The target was an archaeal N-acetyltransferase.

Target sequence: MNLNWVIGLAPKDLDPLWSQAVIDLFMTETKEKYLTSTLRSLPVEPWAANLFLVDGTGPENLQGLMWTSKLSPEIIRVVAFVIRSELQGNGWGSQCWGHFVTAAKQSGFSMVQLEVRSENTRAIEFYKRRGLEVITQIKGYYKSGLGLMMRGPI

Starting nanobody, numbered sequentially like the target: EVQLVESGGGVVQPGGSLRLSCAASGSISDNYLMAWYRQAPGKQRELVALITSGLRAYSADSVKGRFTISRVNAKDTVYLQMNSLRPEDTALYYCYMYQIYGSTSSHYWGQGTLVTVSS

Computed backbone of the complex, before any changes:
């Protein structure tokens, strides 16, 4: 498998095959089920750090993605950041974060914000190592329990 | 290293047209995005249009239907066709490139080309 992070599609640009690949990835890795219409309406505009982890050019081997959106002139929000479980711990997340930071700084952002399940200790530690801190708890954000809002510099 | 050279800016009446070009040269990967941004006096730089190396093009809502980004075959040159120009389109227009090369990424800006829409 020859995996690479590539500049991928914004949600509104997904065709049916890509939509299904993303829906399947989200279901498998986050237990979030999306309808195609809900997925395509996510508030993510086309830009440099819409990133897909793929082998080849088609949706068949989508292994991860990152989508982000502008929260304010200074703060960018990570809308989704998902990598297949079997690929975690191999540096793919760190590589994606590097690409994202490069693009985000050039676009004028200085802070990043995101939401994460309280039980996702791997992700929380990943973000803490990148300087994010828990700033509040969010009851009811996730069906399964407590969500954490994290924010930090980029 | 990549260099970006813009051209095609100028003064035009409302309703007129202009075509901007941006030629990229140097070490260009096959995994990139090229874009036009603009900055009006007193405003923040904003995305106008982008195109990826896979030829997916996007225009911002404020210019959709009026501005079109395109790329020329066998060259790393992008164009911004600007039709039905309005005074609010007056700005300094910048070419931008972001590219991914293995585990690294880089970005580049042109010097900018001025577009003035004046009645």
């Amino acid at each position: 498998m020859n995996l690479n992070w590539v500049i991928g599609l914004a949600p509104k640009d997904l065709d049916p095959l890509w939509s299904q690949a993303v829906i399947d990835l989200f279901m498998t890795e986050t237990k979030e089920k999306y309808l195609t219409s809900t997925l395509r309406s996510l508030p993510v505009e086309p830009w440099a750090a819409n990133l897909f982890l793929v082998d080849g050019t088609g949706p068949e081997n989508l292994q991860g993605l990152m989508w982000t959106s502008k929260l304010s002139p200074e703060i960018i929000r990570v809308v989704a950041f998902v990598i297949r479980s079997e690929l975690q711990g191999n540096g793919w997340g760190s590589q994606c974060w590097g690409h994202f930071v490069t693009a985000a700084k050039q676009s004028g952002f200085s802070m990043v914000q995101l939401e994460v399940r309280s039980e996702n200790t791997r992700a929380i530690e990943f973000y803490k190592r990148r300087g994010l801190e828990v700033i509040t708890q969010i009851k009811g954000y996730y069906k399964s329990g407590l969500g954490l809002m994290m924010r930090g510099p980029i | 290293e990549v260099q970006l050279v813009e051209s095609g800016g100028g003064v035009v009446q409302p309703g007129g047209s202009l075509r901007l070009s941006c030629a990229a040269s140097g070490s260009i990967s096959d995994n990139y995005l090229m874009a036009w941004y603009r900055q009006a006096p007193g405003k923040q730089r904003e995305l106008v249009a982008l195109i990826t190396s896979g030829l997916r093009a996007y225009s911002a809502d404020s210019v959709k239907g009026r501005f079109t980004i395109s790329r020329v075959n066998a060259k790393d040159t992008v164009y911004l066709q600007m039709n039905s120009l309005r005074p609010e389109d007056t700005a300094l227009y910048y070419c931008y490139m972001y590219q991914i090369y293995g585990s690294t990424s880089s970005h580049y800006w042109g010097q900018g080309t001025l577009v003035t829409v004046s009645s």

All structures and binding changes here were computed, not measured.

## Positions 55, 56 and 98

The nanobody received glycine in place of Leu55, tyrosine in place of Arg56 and phenylalanine in place of Tyr98. Leu55 had no lasting contact. Arg56 had touched target Leu9 and hydrogen-bonded to Asp13's backbone, while Tyr98 had nestled among target Ile7, Ala48, Thr102 and Ala103, bonding to His99's backbone.

The predicted verdict was greatly improved binding, and this mutant became the parent. Tyr56 lay against target Leu9, Pro46 and Asp13, hydrogen-bonding to the last. Phe98 kept its pocket, trading the bond for packing against target His99. Broader aromatic packing may have helped, though no mutation could be credited alone.

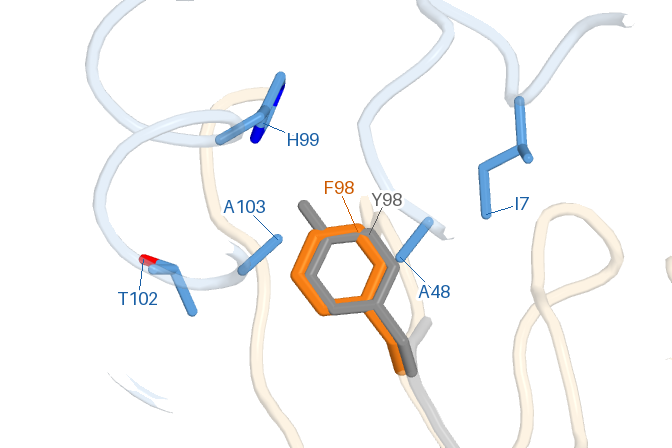
Phenylalanine (orange) in place of Tyr98 (gray), with target Ile7, Ala48, His99, Thr102 and Ala103 (blue). These views use one predicted model apiece and draw its polar contacts as dashes; the text counts only contacts that most of the models share.

## Positions 32, 33 and 50

Next came serine in place of Tyr32 and phenylalanine in place of both Leu33 and Leu50. Tyr32 had grazed target Ile7, Leu33 had met target Ile7, Trp47 and Ala48, and Leu50 had covered target Pro46.

The changes seemed to hurt predicted binding badly. All three positions kept their partners, so the contacts offered no explanation; perhaps the rings fitted less comfortably than leucines.

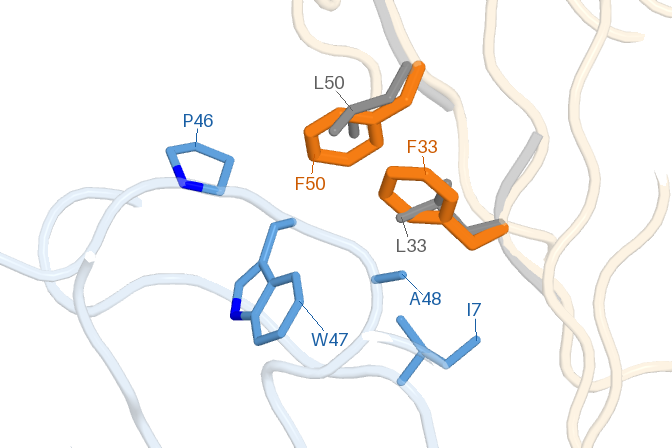
Phenylalanines in place of Leu33 and Leu50, with target Ile7, Pro46, Trp47 and Ala48.

## Positions 33, 102 and 105

This mutant carried isoleucine in place of Leu33, leucine in place of Gly102 and tyrosine in place of Ser105. Leu33 had occupied its hydrophobic patch, Gly102 had brushed target Gln95 and His99, and Ser105 had hydrogen-bonded to that histidine.

The modelled interaction was greatly weakened, and no reliable pose emerged. Larger CDR3 side chains may have crowded the target helix.

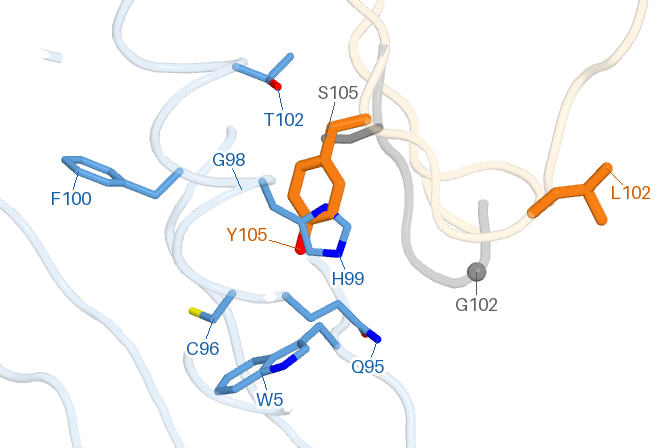
Tyrosine in place of Ser105 and leucine in place of Gly102, overlaid on the parent's pose near target Gln95, His99 and Thr102.

## Positions 56, 98 and 102

Arginine returned in place of Tyr56, with asparagine in place of Phe98 and leucine in place of Gly102. The rings had covered target Leu9 and filled the Ile7 pocket, respectively; the glycine had skimmed the helix.

The modelled complex suggested much looser binding than the parent's, without a trustworthy pose. Polar asparagine in a largely hydrophobic pocket was one plausible cause.

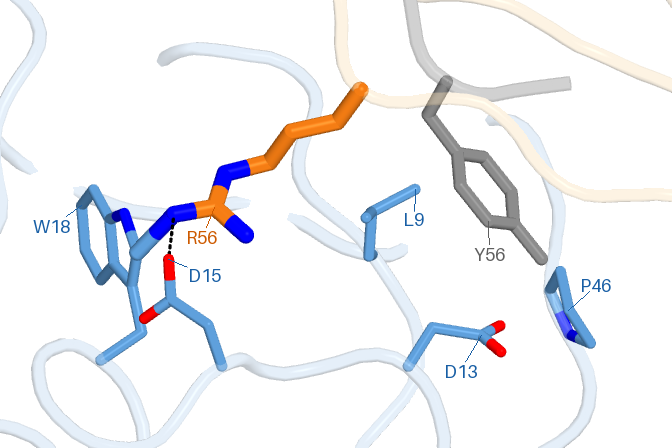
Arginine in place of Tyr56, with target Leu9, Asp13 and Pro46.

## Positions 54, 58 and 101

Serine went in place of both Gly54 and Tyr101, and lysine in place of Tyr58. Only Tyr58, in CDR2, had a steady partner, target Pro46.

The computed verdict was improved binding, making this the parent. Lys58 retained target Pro46 and formed a salt bridge with Asp13, a likely source of the gain, although the serines, still without steady contacts, could have acted indirectly.

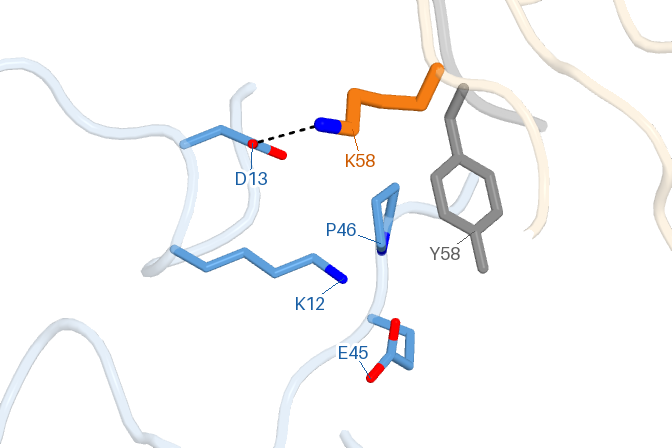
Lysine in place of Tyr58, with target Lys12, Asp13, Glu45 and Pro46.

## Positions 98, 103 and 105

CDR3 took tyrosine in place of Phe98, glycine in place of Ser103 and arginine in place of Ser105. Phe98 had filled its pocket, while the serines had met target Gln95 and His99, respectively.

These mutations seemed to hurt severely in the prediction, leaving the pose uncertain. Tyrosine had fitted in the starting design, so suspicion fell on arginine's bulk or glycine's flexibility.

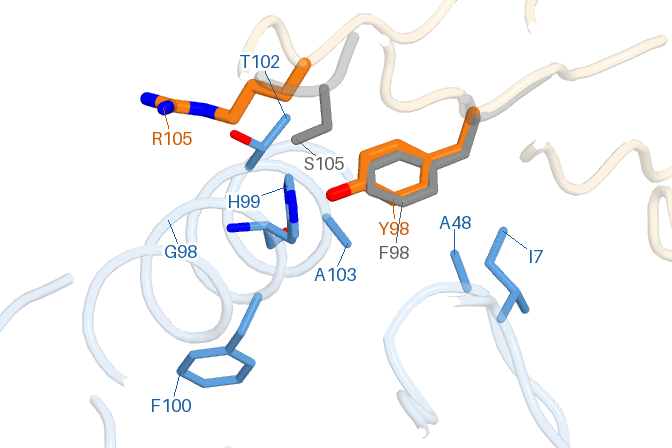
Tyrosine in place of Phe98 and arginine in place of Ser105, overlaid on the parent's pose near target Ile7, His99 and Thr102.

## Position 107

Alanine in place of His107 removed a CDR3 side chain that had hydrogen-bonded to target Gln106.

The predicted interaction was strengthened, and the mutation was carried forward. Ala107 still touched target Gln106, and framework Trp109 now hydrogen-bonded to that glutamine's backbone and side chain. The smaller residue probably let the tryptophan settle better.

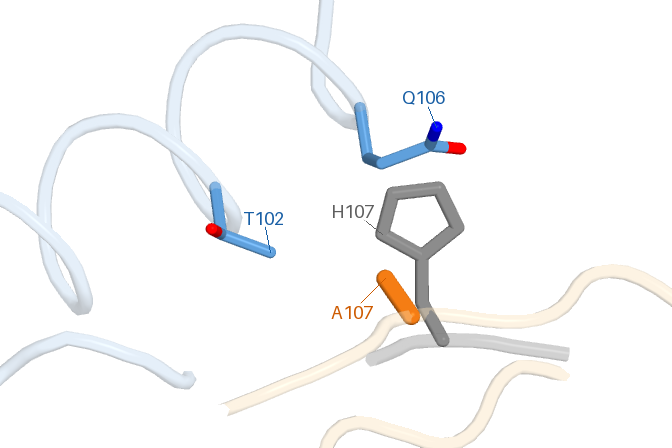
Alanine in place of His107, with target Thr102 and Gln106.

## Positions 52, 56 and 105

This mutant had serine in place of Thr52, phenylalanine in place of Tyr56 and isoleucine in place of Ser105. Thr52 had grazed target Ile7; the others had hydrogen-bonded to target Asp13 and His99, respectively.

Modelling suggested far looser binding than the parent's and found no convincing pose. Losing two bonding hydroxyls may have been responsible.

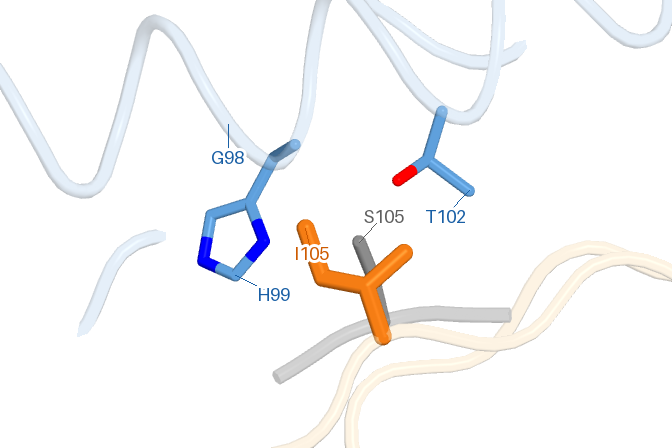
Isoleucine in place of Ser105, overlaid on the parent's pose near target Gly98, His99 and Thr102.

## Position 98

Isoleucine in place of Phe98 removed the ring spanning target Ile7, Ala48, His99, Thr102 and Ala103.

The verdict was reduced predicted binding. Ile98 reached only target Thr102 and Ala103, suggesting that the pocket needed a ring's reach as well as hydrophobicity.

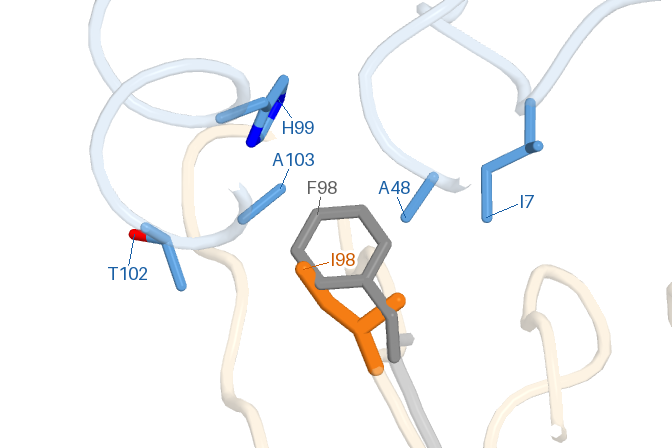
Isoleucine in place of Phe98, with target Ile7, Ala48, His99, Thr102 and Ala103.

## Positions 31, 32 and 107

Tyrosine went in place of Asn31, and serine in place of both Tyr32 and Ala107. Asn31 had bonded to the backbone of target Trp5 and touched Val6; the others had brushed target Ile7 and met Gln106, respectively.

The combination seemed to hurt modelled binding. Tyr31 lay against target Asn4 and Val6 without the backbone bond, while both serines kept the old contacts. The cost could not be assigned to one mutation.

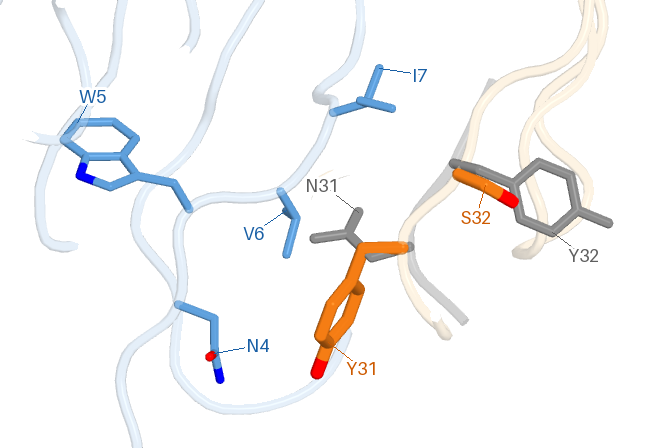
Tyrosine in place of Asn31 and serine in place of Tyr32, with target Asn4 through Ile7.

## Positions 32, 33 and 100

Here leucine stood in place of Tyr32, phenylalanine in place of Leu33 and tryptophan in place of Ile100. Tyr32 had skimmed target Ile7, Leu33 had covered target Ile7 and Ala48, and Ile100 had leaned on target His99.

The computed interaction was sharply weakened. Leu32 lost contact, Phe33 added target Trp47, and Trp100 reached target Trp5, Val6 and Ile7, while the binder's Asn31 lost its hold on that strand. The added bulk may have displaced better interactions.

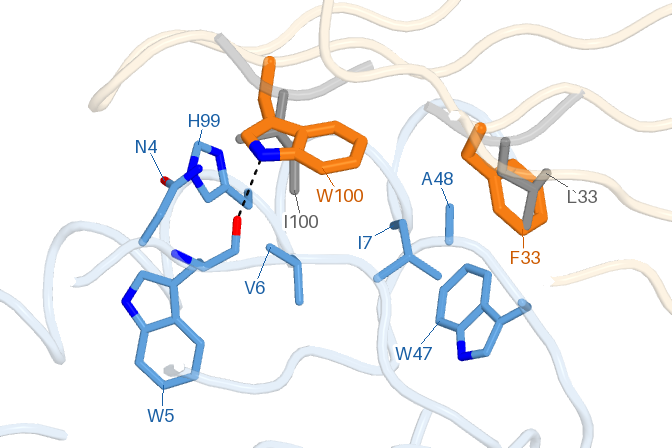
Tryptophan in place of Ile100 and phenylalanine in place of Leu33, with target Trp5, Ile7, Trp47 and His99.

## Positions 32, 98 and 100

The mutations were phenylalanine in place of Tyr32, leucine in place of Phe98 and valine in place of Ile100. The originals had clustered around target Ile7 and His99.

The model suggested much looser binding than the parent's, with no dependable pose. Shrinking two CDR3 side chains may have left the pocket underfilled.

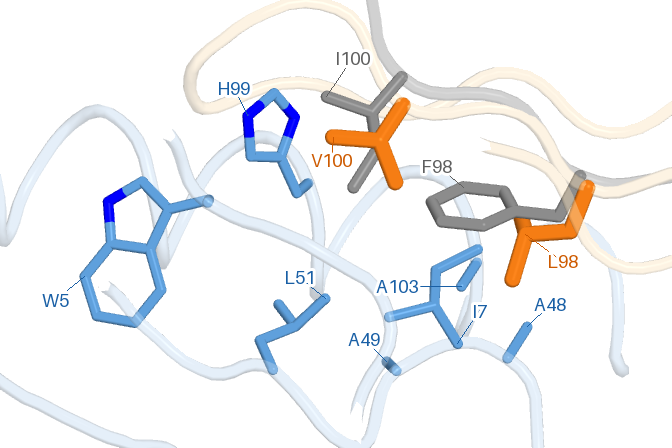
Leucine in place of Phe98 and valine in place of Ile100, overlaid on the parent's pose near target Ile7, Ala48 and His99.

## Position 31

Methionine in place of Asn31 removed the CDR1 amide that had bonded to target Trp5's backbone.

The predicted verdict was essentially unchanged binding, and the parent stayed. Met31 rested on target Val6 and Ile7, so nonpolar packing perhaps offset the lost bond.

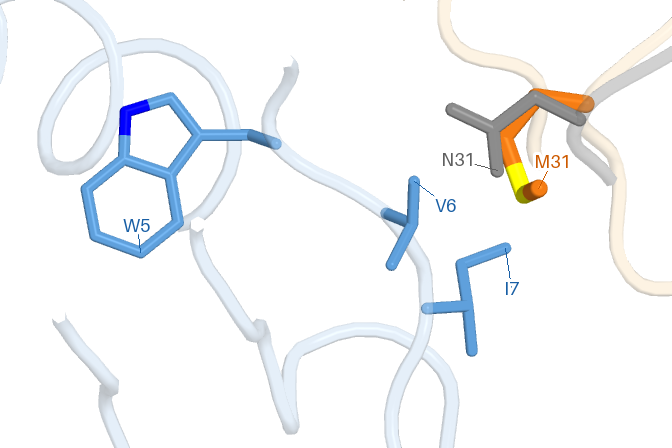
Methionine in place of Asn31, with target Trp5, Val6 and Ile7.

## Positions 58, 98 and 103

This mutant combined isoleucine in place of Lys58, tyrosine in place of Phe98 and threonine in place of Ser103. These had respectively supplied the salt bridge, filled the pocket and touched target Gln95.

The changes seemed to do little to predicted binding and were not kept. Ile58 touched target Asp13 without charge pairing, Tyr98 regained its bond to target His99's backbone, and Thr103 kept its partner. Gains and losses may have cancelled.

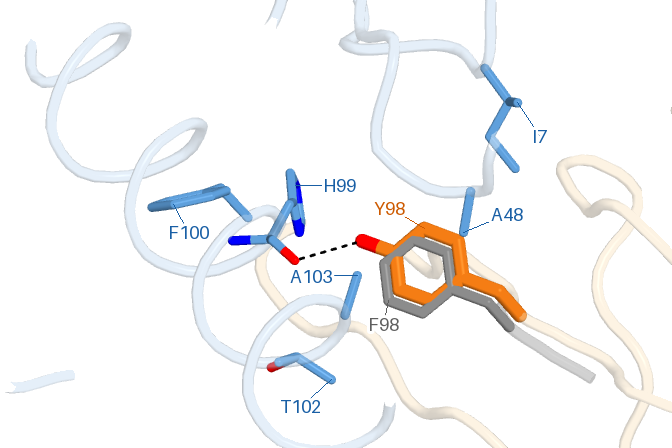
Tyrosine in place of Phe98, with target Ile7, Ala48, His99, Thr102 and Ala103.

## Position 96

Glutamate in place of Tyr96 put a charge where a CDR3 ring had touched target Ala48.

Predicted binding strength was roughly preserved, and the parent was retained. Glu96 formed a salt bridge with target Arg77, but in a different pose, so this said little about the original interface.

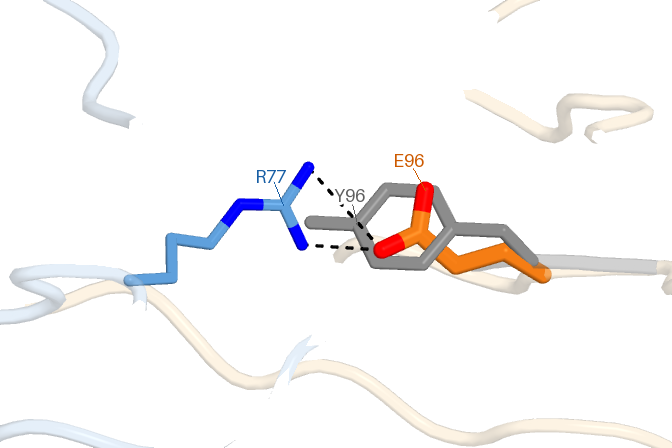
Glutamate in place of Tyr96 near target Arg77, with the parent overlaid on the new pose.

## What the predictions favored

The best design arose with alanine in place of His107, on top of the mutations retained at 54, 55, 56, 58, 98 and 101. It was predicted to bind far better than the starting nanobody.

Final sequence: EVQLVESGGGVVQPGGSLRLSCAASGSISDNYLMAWYRQAPGKQRELVALITSSGYAKSADSVKGRFTISRVNAKDTVYLQMNSLRPEDTALYYCYMFQISGSTSSAYWGQGTLVTVSS

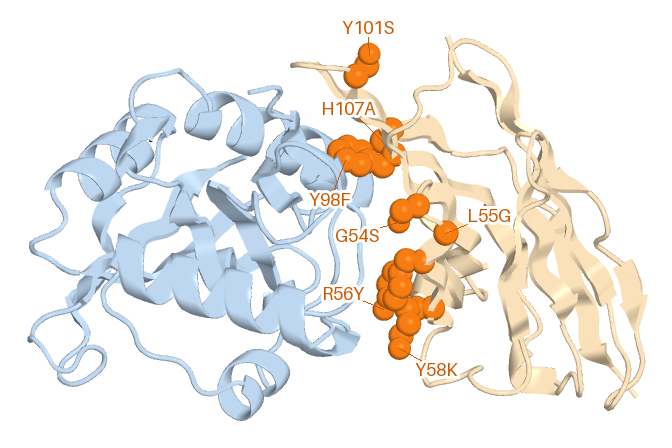
The final complex, with the target pale blue, the binder pale orange and mutated side chains as orange spheres.

The predictions favored an aromatic ring at binder position 98, between target Ile7, Ala48 and the His99 helix, and alanine at 107, with Trp109 engaging target Gln106. Evidence from combined mutations also supported leucines at 33 and 50 against the hydrophobic patch, tyrosine at 56 beside target Leu9 and Asp13, and serine at 105 against target His99. Lysine at 58 suited target Asp13 but appeared replaceable, and position 31 accepted asparagine or methionine. The predictions disfavored nonaromatic residues at 98 and combinations that added bulk at 33, 50, 100, 102 or 105, even when they touched more of the target.